# Fitting a nanobody to the helix ends and loops of a response regulator

A surface made of short helical stretches and loops poses a mixed chemical problem. Its exposed backbone groups need hydrogen-bond partners once water is displaced, while its charged and nonpolar side chains lie close together and prefer different neighbours. The site considered here was such a surface, on a two-component response regulator from Azorhizobium, and the binder was a nanobody (VHH).

Target sequence, possibly a single domain of the protein: MTAPLIAFIDDDPAIGEAIANFFAAYDYEAAVFNDAETFLASTAIDRADCIITDVRLGGMSGLDLLDRLRARPACPPVIVITAFPQDAIRNRALSAGATAFFLKPLPMDELLTSVMQALAKGFDGTQ

Starting nanobody: QVQLQESGGGLVQAGGSLRLSCAAAGRTDSVFRYGWFRQAPGKEREFVGTMLASGGGTYYADSVKGRFIISRDNAKNTVYLQMNSLKPEDTAVYYCAAQPRSSRYSPNFDYWGQGTQVTVSS

Computed backbone of the complex, before any changes:
Amino acid sequence: MTAPLIAFIDDDPAIGEAIANFFAAYDYEAAVFNDAETFLASTAIDRADCIITDVRLGGMSGLDLLDRLRARPACPPVIVITAFPQDAIRNRALSAGATAFFLKPLPMDELLTSVMQALAKGFDGTQ
Amino acid sequence: QVQLQESGGGLVQAGGSLRLSCAAAGRTDSVFRYGWFRQAPGKEREFVGTMLASGGGTYYADSVKGRFIISRDNAKNTVYLQMNSLKPEDTAVYYCAAQPRSSRYSPNFDYWGQGTQVTVSS
């Protein structure tokens, strides 16, 4: 049985390592990327079962990444995270089809629950 | 290349409980998600709930949330549906279904059992 793959995009490598360790405790695999461009060029774009992206990245923003992913014929659930509590960012993420939105510092138990529900739900017709 | 067989259906009084089993065989390592569905006479098949094959995640229809619990015994390749606080409107043929990783975002499940009858008397 293949563990679900979580792709995590954040330019802070310490956060990436912490996230990978957290999800591994629940038998998820994590693939960590420091920018959207490296993720898009990787095999993870086709393998990921859930994607978590920060809004502010060194290149393309996480919101631009979300738009690109949602334009694809098949898109896993995308969760957007940010340090910036602006309503405009949250509203854009949710309107673009993000499954969930979280402010940093991350509520890790709520994030895990959101990932678990998104993976179990599957197709819901809102994509 | 996944075969599914439901068992455990029967007649039960309203307010009672029943546990259904779904034995999975074949390429079960390819399954991403298991599902339970039901079909009452004269109605369309309806979604009951799903579970990740790897464990951890479940999702339920509103009509059964809080009353039905999906679980799995990984060693036996068996998925369970525990049905509590049963109502006459839960009367239906219950189907187990499996969705492989290759179609994990499809609205359709690829593999289906034959179904098991559950009848809830008032």

Residues are numbered sequentially along each chain, not by an antibody scheme. All structures and binding effects came from a computational model, and none was measured. Each design was made from the best one so far, the incumbent, and compared with it.

In the starting model, the nanobody's Arg33 in CDR1 and Thr50, Leu52 and Tyr59 in CDR2 gathered around a helix end at target residues Leu119 to Lys121. CDR2 also reached the target's N-terminus, while CDR3 lay against the target's Asp49, Ala74, Pro76 and Phe123.

## The arginines facing the helix end and target Asp49

The first design, R33T+R104I, underperformed the starting nanobody in silico. The binder's Arg33 had hydrogen-bonded to the backbone of target Leu119 and Ala120 and rested against Gly122. Its Arg104 had bonded to the backbone of target Ala48 and formed a salt bridge with Asp49. The mutant could not be placed reliably, and the loss could not be assigned to either mutation alone.

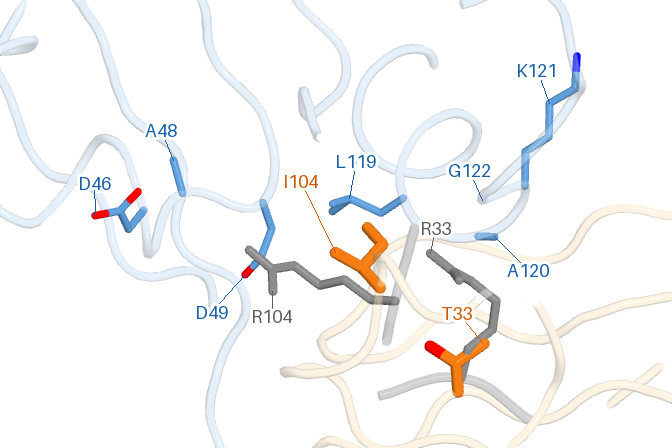
R33T+R104I overlaid on the earlier pose, with old side chains in gray, new ones in orange and target residues, including Ala48, Asp49, Leu119 and Ala120, in blue. In every panel, a dashed line is a polar contact in that particular model; the description keeps to bonds found in a majority of the models.

R104K performed on a par with the incumbent in silico and was not kept. Lysine preserved the salt bridge to target Asp49, packed against that residue and bonded to the backbone of Arg47 instead of Ala48. The binder's Arg101 also gained a hydrogen bond to the backbone of target Thr2. Either long, positive side chain apparently served at position 104.

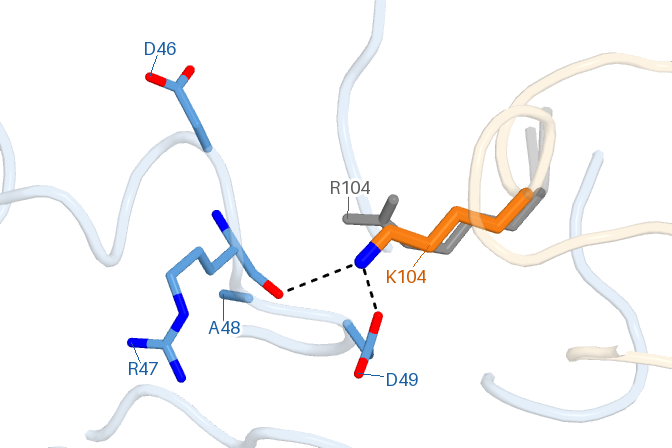
R104K beside target Asp46, Arg47, Ala48 and Asp49.

With R33N, the nanobody was expected to be a weaker binder, and its pose was uncertain. Asparagine can donate hydrogen bonds but is much shorter than arginine, so it may have been unable to reach the backbone of target Leu119 and Ala120.

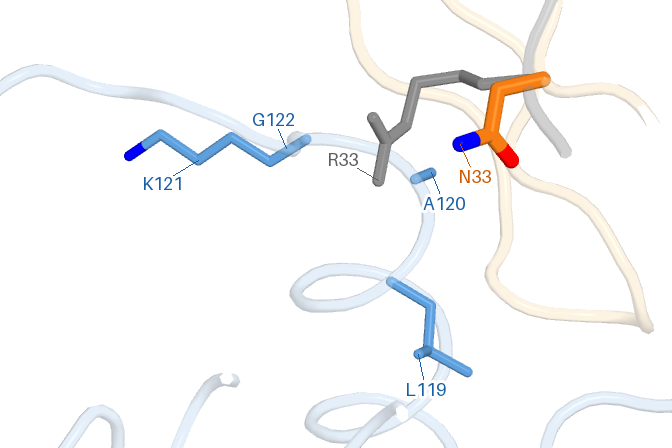
R33N overlaid on the earlier pose, near target Leu119 through Gly122.

## Packing around target Ala120 and Phe123

T50M underperformed in silico. The binder's Thr50 had made a hydrogen bond to the backbone of target Ala120, whereas the methionine design had no dependable pose. Methionine lacks the hydroxyl and is longer, and either difference could have disturbed a close approach to the helix.

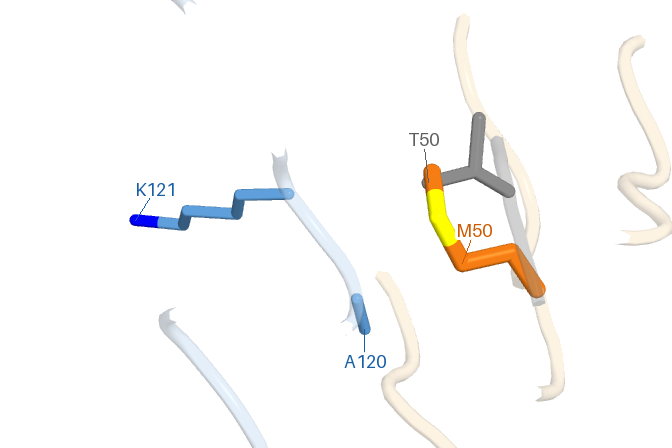
T50M with target Ala120 and Lys121.

The CDR3 mutation S106I left predicted binding about the same, so serine stayed. Both side chains only grazed target Phe123. Added hydrophobic surface generally helps when it becomes buried, and isoleucine seemed to find little to cover here.

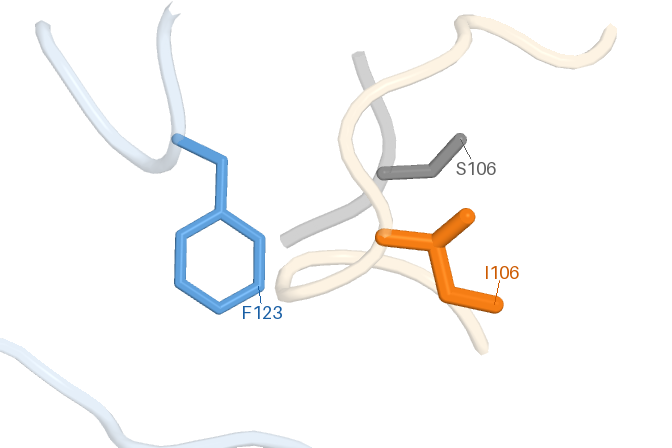
S106I next to target Phe123.

Y59D was expected to give a weaker binder. The nanobody's Tyr59 had lain against target Ala120 and Lys121, and no trustworthy complex emerged with aspartate. Although a nearby lysine might seem to invite a negative charge, a broad ring covering the alanine methyl and the lysine's hydrocarbon stem was probably worth more.

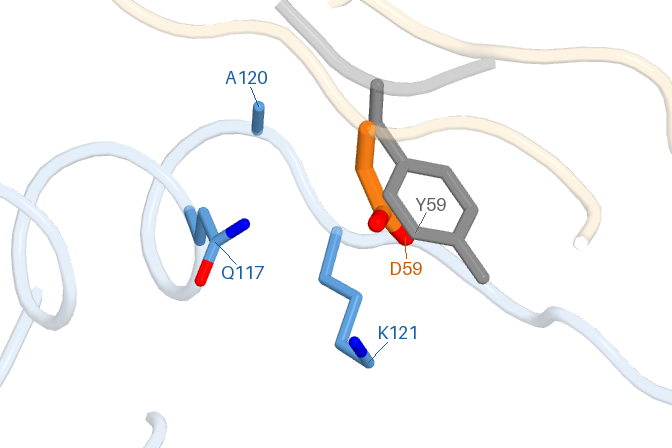
Y59D near target Gln117, Ala120 and Lys121.

The L52W design underperformed the incumbent in silico. The binder's Leu52 had fitted against target Leu119 and Ala120. Tryptophan's large, rigid ring may have crowded this spot, although the model gave no reliable pose in which to check.

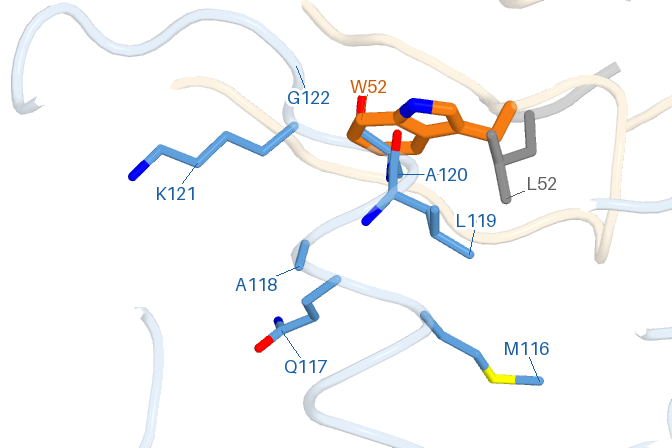
L52W overlaid on the earlier pose, alongside target Met116 through Gly122.

## The target's N-terminus and the neighbouring helix end

S54F outperformed the incumbent in silico by a wide margin. The binder's Ser54 had only brushed target Met1 and Pro4, but phenylalanine packed against Met1, Ala3, Pro4, Asp27 and Tyr28. The ring likely covered a largely nonpolar patch that serine was too small to use. This design became the incumbent.

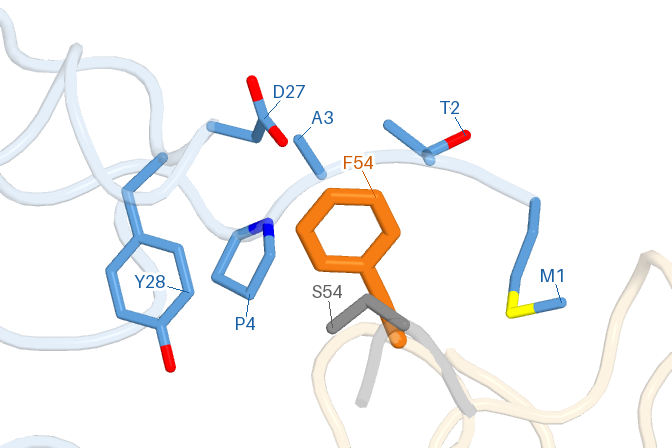
S54F among target Met1 through Pro4, Asp27 and Tyr28.

On that background, R33F was expected to be a far weaker binder. The nanobody's Arg33 had still been bonded to the backbone of target Leu119 and Ala120, and its replacement left the complex poorly defined. A phenyl ring has no donor to offer backbone carbonyls, which plausibly made it a poor match for a helix end.

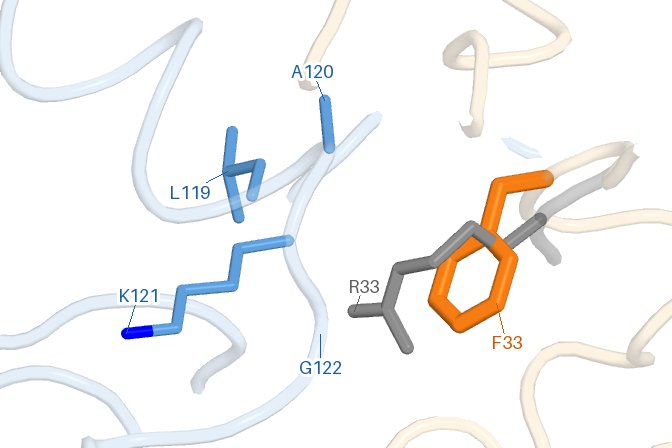
R33F with target Leu119, Ala120, Lys121 and Gly122.

L52G+P107F underperformed in silico. Glycine at binder position 52 gave up leucine's packing against target Leu119 and Ala120, keeping only a faint contact with the latter. At binder position 107, phenylalanine met target Asp124 and Gly125, where proline had met Phe123. The binder's Ala53 and Arg72 lost contact with target Met1, although its Arg104 gained packing with target Asp49 and a bond to the Arg47 backbone. Lost nonpolar packing was a reasonable explanation, but the mutations were not tested separately.

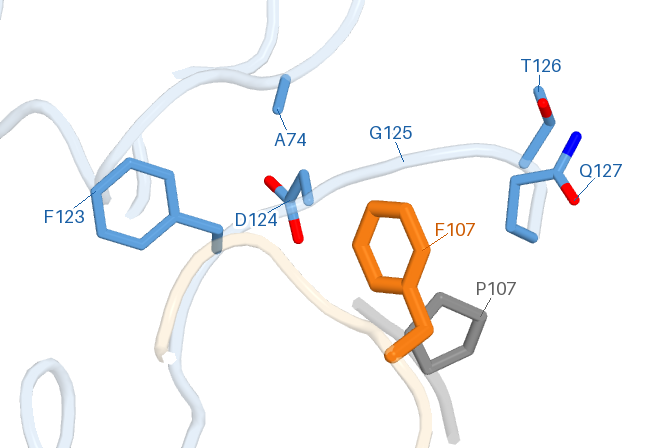
P107F near target Ala74 and Phe123 through Gln127.

A weaker binder was also expected from R33I. Isoleucine packed against target Ala120 and Phe123 in place of arginine's bonds to the Leu119 and Ala120 backbone. The binder's Phe32 and Thr50 now touched target Phe123, its Pro107 no longer did, and its Phe47 reached target Asp124. This new packing apparently did not repay the missing hydrogen bonds.

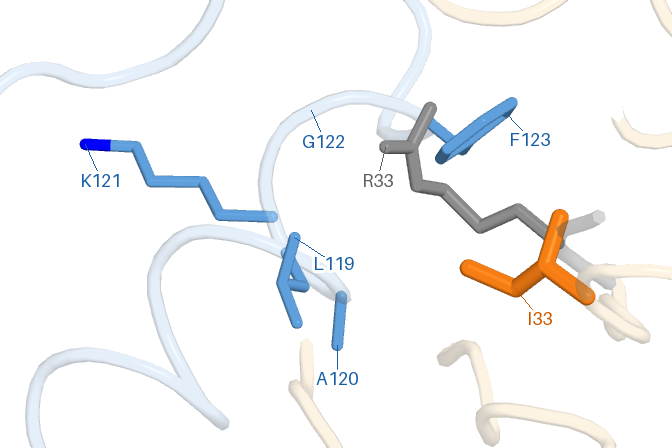
R33I beside target Leu119 through Phe123.

D29S, in CDR1, roughly matched the incumbent in silico and was not carried forward. Aspartate and serine each made only marginal contact with target Met1, consistent with a peripheral position where the charge mattered little.

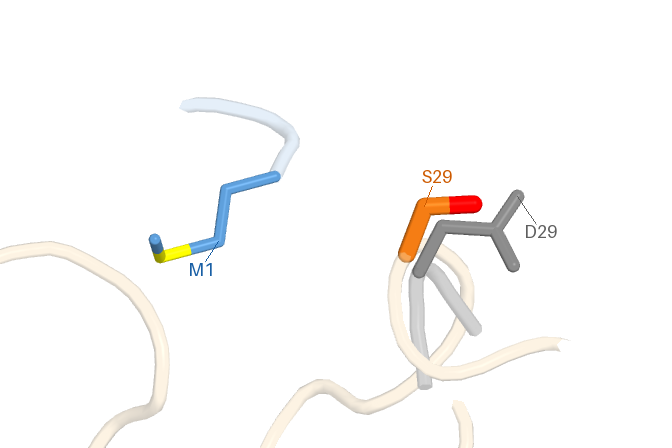
D29S next to target Met1.

## The target backbone at Ala120 and Ala48

T50D underperformed heavily in silico. Threonine had bonded to the backbone of target Ala120, and the aspartate design could not be positioned with confidence. Aspartate is similar in size but normally cannot donate a hydrogen bond, and its charge may have been costly so near a backbone carbonyl.

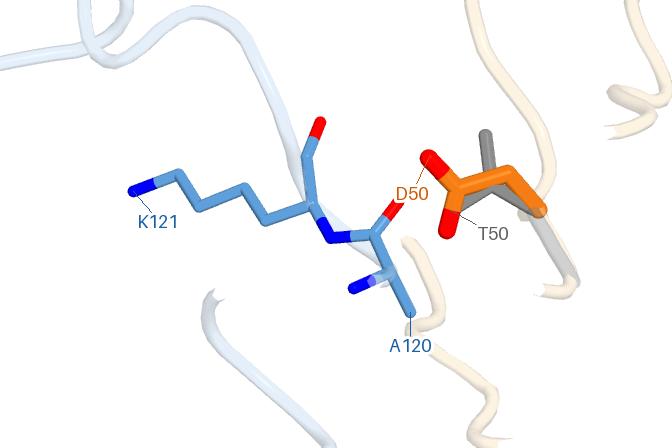
T50D overlaid on the earlier pose, with target Ala120 and Lys121.

The double mutation R33Q+Y105N was expected to produce a much weaker binder, and it yielded no credible pose. It removed both the arginine bonded to target Leu119 and Ala120 and the binder's Tyr105, which had bonded to the backbone of target Ala48 and leaned on Ala74 and Pro76. Because other replacements of binder Arg33 had been harmful alone, the result said little about position 105.

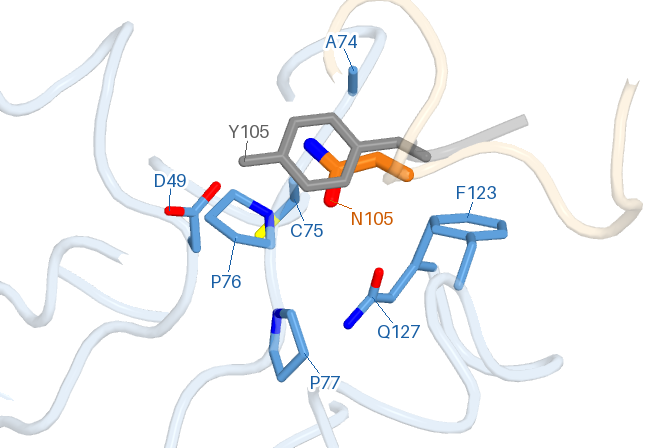
Y105N with target Asp49, Ala74 through Pro77, Phe123 and Gln127.

## The CDR2 face

F54Y+Y59F outperformed the incumbent in silico. The binder's Tyr54 kept the ring's contacts with target Met1, Ala3, Pro4 and Tyr28, added Thr2, and hydrogen-bonded to the backbone of Asp27. Its Phe59 covered target Ala120 and Lys121 as tyrosine had. Elsewhere, binder Arg33 gained contact with target Lys121, while binder Leu52 and Arg72 lost target Ala120 and Met1, respectively.

The new hydrogen bond was a possible source of the gain, but neither mutation was isolated, so the credit belonged to the pair. Both were carried forward in the new incumbent.

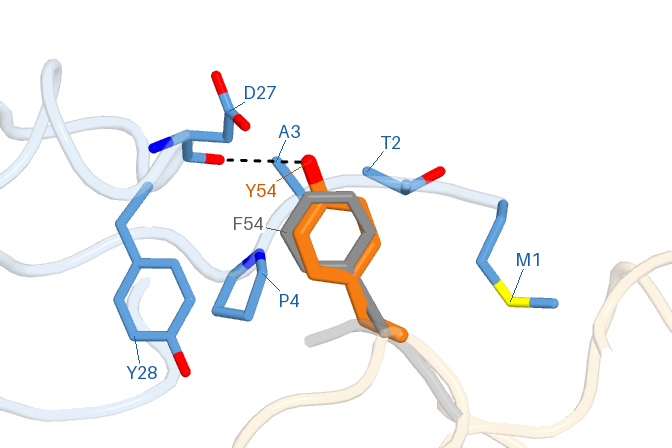
F54Y among target Met1 through Pro4, Asp27 and Tyr28.

With T50Q, the design was expected to be a far weaker binder. No reliable pose showed whether glutamine could replace threonine's bond to the backbone of target Ala120. Nonpolar, acidic and neutral polar replacements had now all fared worse, suggesting that the position needed a hydrogen-bond donor on a compact side chain.

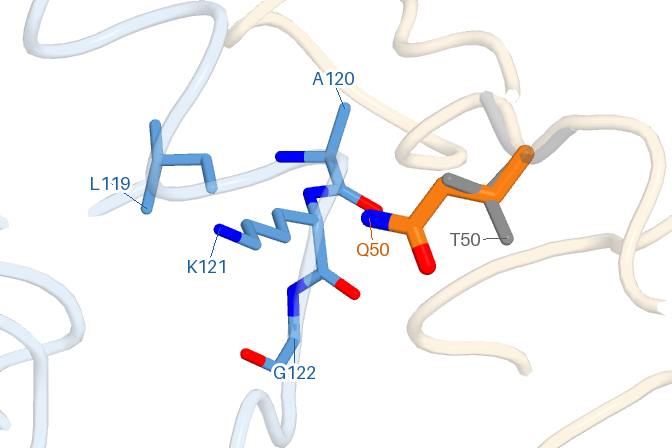
T50Q overlaid on the earlier pose, near target Leu119 through Gly122.

G56D underperformed in silico. Aspartate packed against target Met116, which glycine had scarcely reached. Binder Leu52 also regained target Ala120, and binder Tyr105 bonded to the backbone of target Asp49. However, the binder's Tyr54 lost its bond to target Asp27 and its packing with Tyr28, and binder Arg33 lost target Lys121. The added side chain may have shifted CDR2, buying a local contact at the expense of more useful ones.

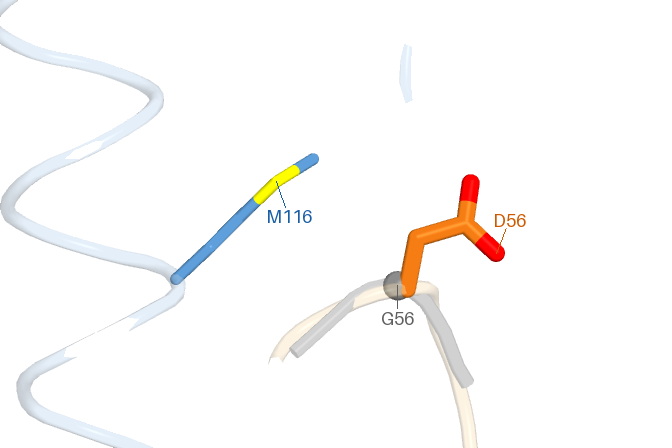
G56D beside target Met116.

## CDR3 and the target loop from Ala74 to Pro77

Y105F was expected to be a stronger binder than the incumbent and replaced it. The nanobody's Tyr105 had bonded to the backbone of target Ala48 and rested against Ala74, Cys75 and Pro76. Phenylalanine gave up that bond, kept the packing and extended it to target Asp49 and Pro77. Binder Arg104 gained a bond to the backbone of target Arg47 and packing with Asp49, while binder Tyr54 added packing with target Asp27. Without a hydroxyl to accommodate, the ring may have settled more fully against this nonpolar loop.

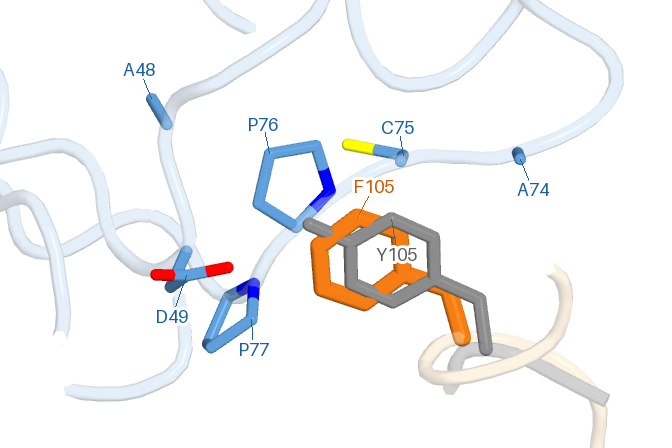
Y105F with target Ala48, Asp49 and Ala74 through Pro77.

## The interface as a whole

The best design overall carried S54Y+Y59F+Y105F relative to the starting nanobody. It was expected to be a far stronger binder than the start, and its interface was modelled with confidence.

Final nanobody: QVQLQESGGGLVQAGGSLRLSCAAAGRTDSVFRYGWFRQAPGKEREFVGTMLAYGGGTFYADSVKGRFIISRDNAKNTVYLQMNSLKPEDTAVYYCAAQPRSSRFSPNFDYWGQGTQVTVSS

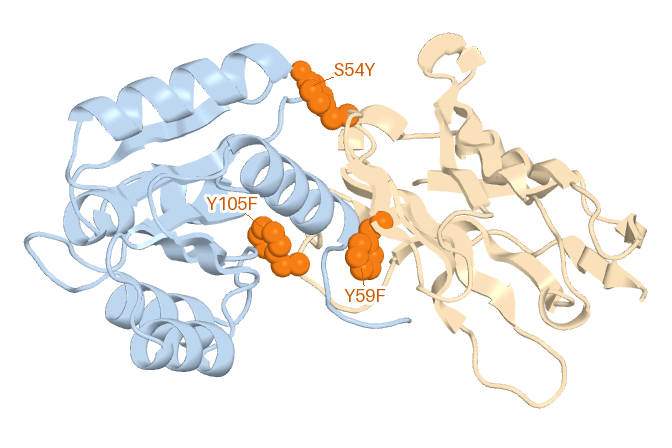
The whole final complex, with the target in pale blue, the binder in pale orange and the side chains changed by S54Y+Y59F+Y105F as orange spheres.

The predictions favored a binder that met the target's helix end with well-placed donors: Arg33 for the backbone of target Leu119 and Ala120, and the compact Thr50 for that of Ala120. Around these, they favored a medium-sized leucine at binder position 52 and an aromatic ring at 59. Target Asp49 was paired with positive charge from binder Arg101 and from arginine or lysine at 104.

On the flanking patches, the predictions favored aromatic side chains: phenylalanine or tyrosine at binder position 54 for the target's N-terminus and Tyr28, and phenylalanine at 105 for its proline-containing loop. Binder positions 29 and 106 were indifferent to the one mutation tried at each. The changes to avoid, as modelled, were replacing the binder's Arg33 or Thr50, enlarging its Leu52 to tryptophan, combining glycine at 52 with phenylalanine at 107, and placing aspartate at 56 or 59.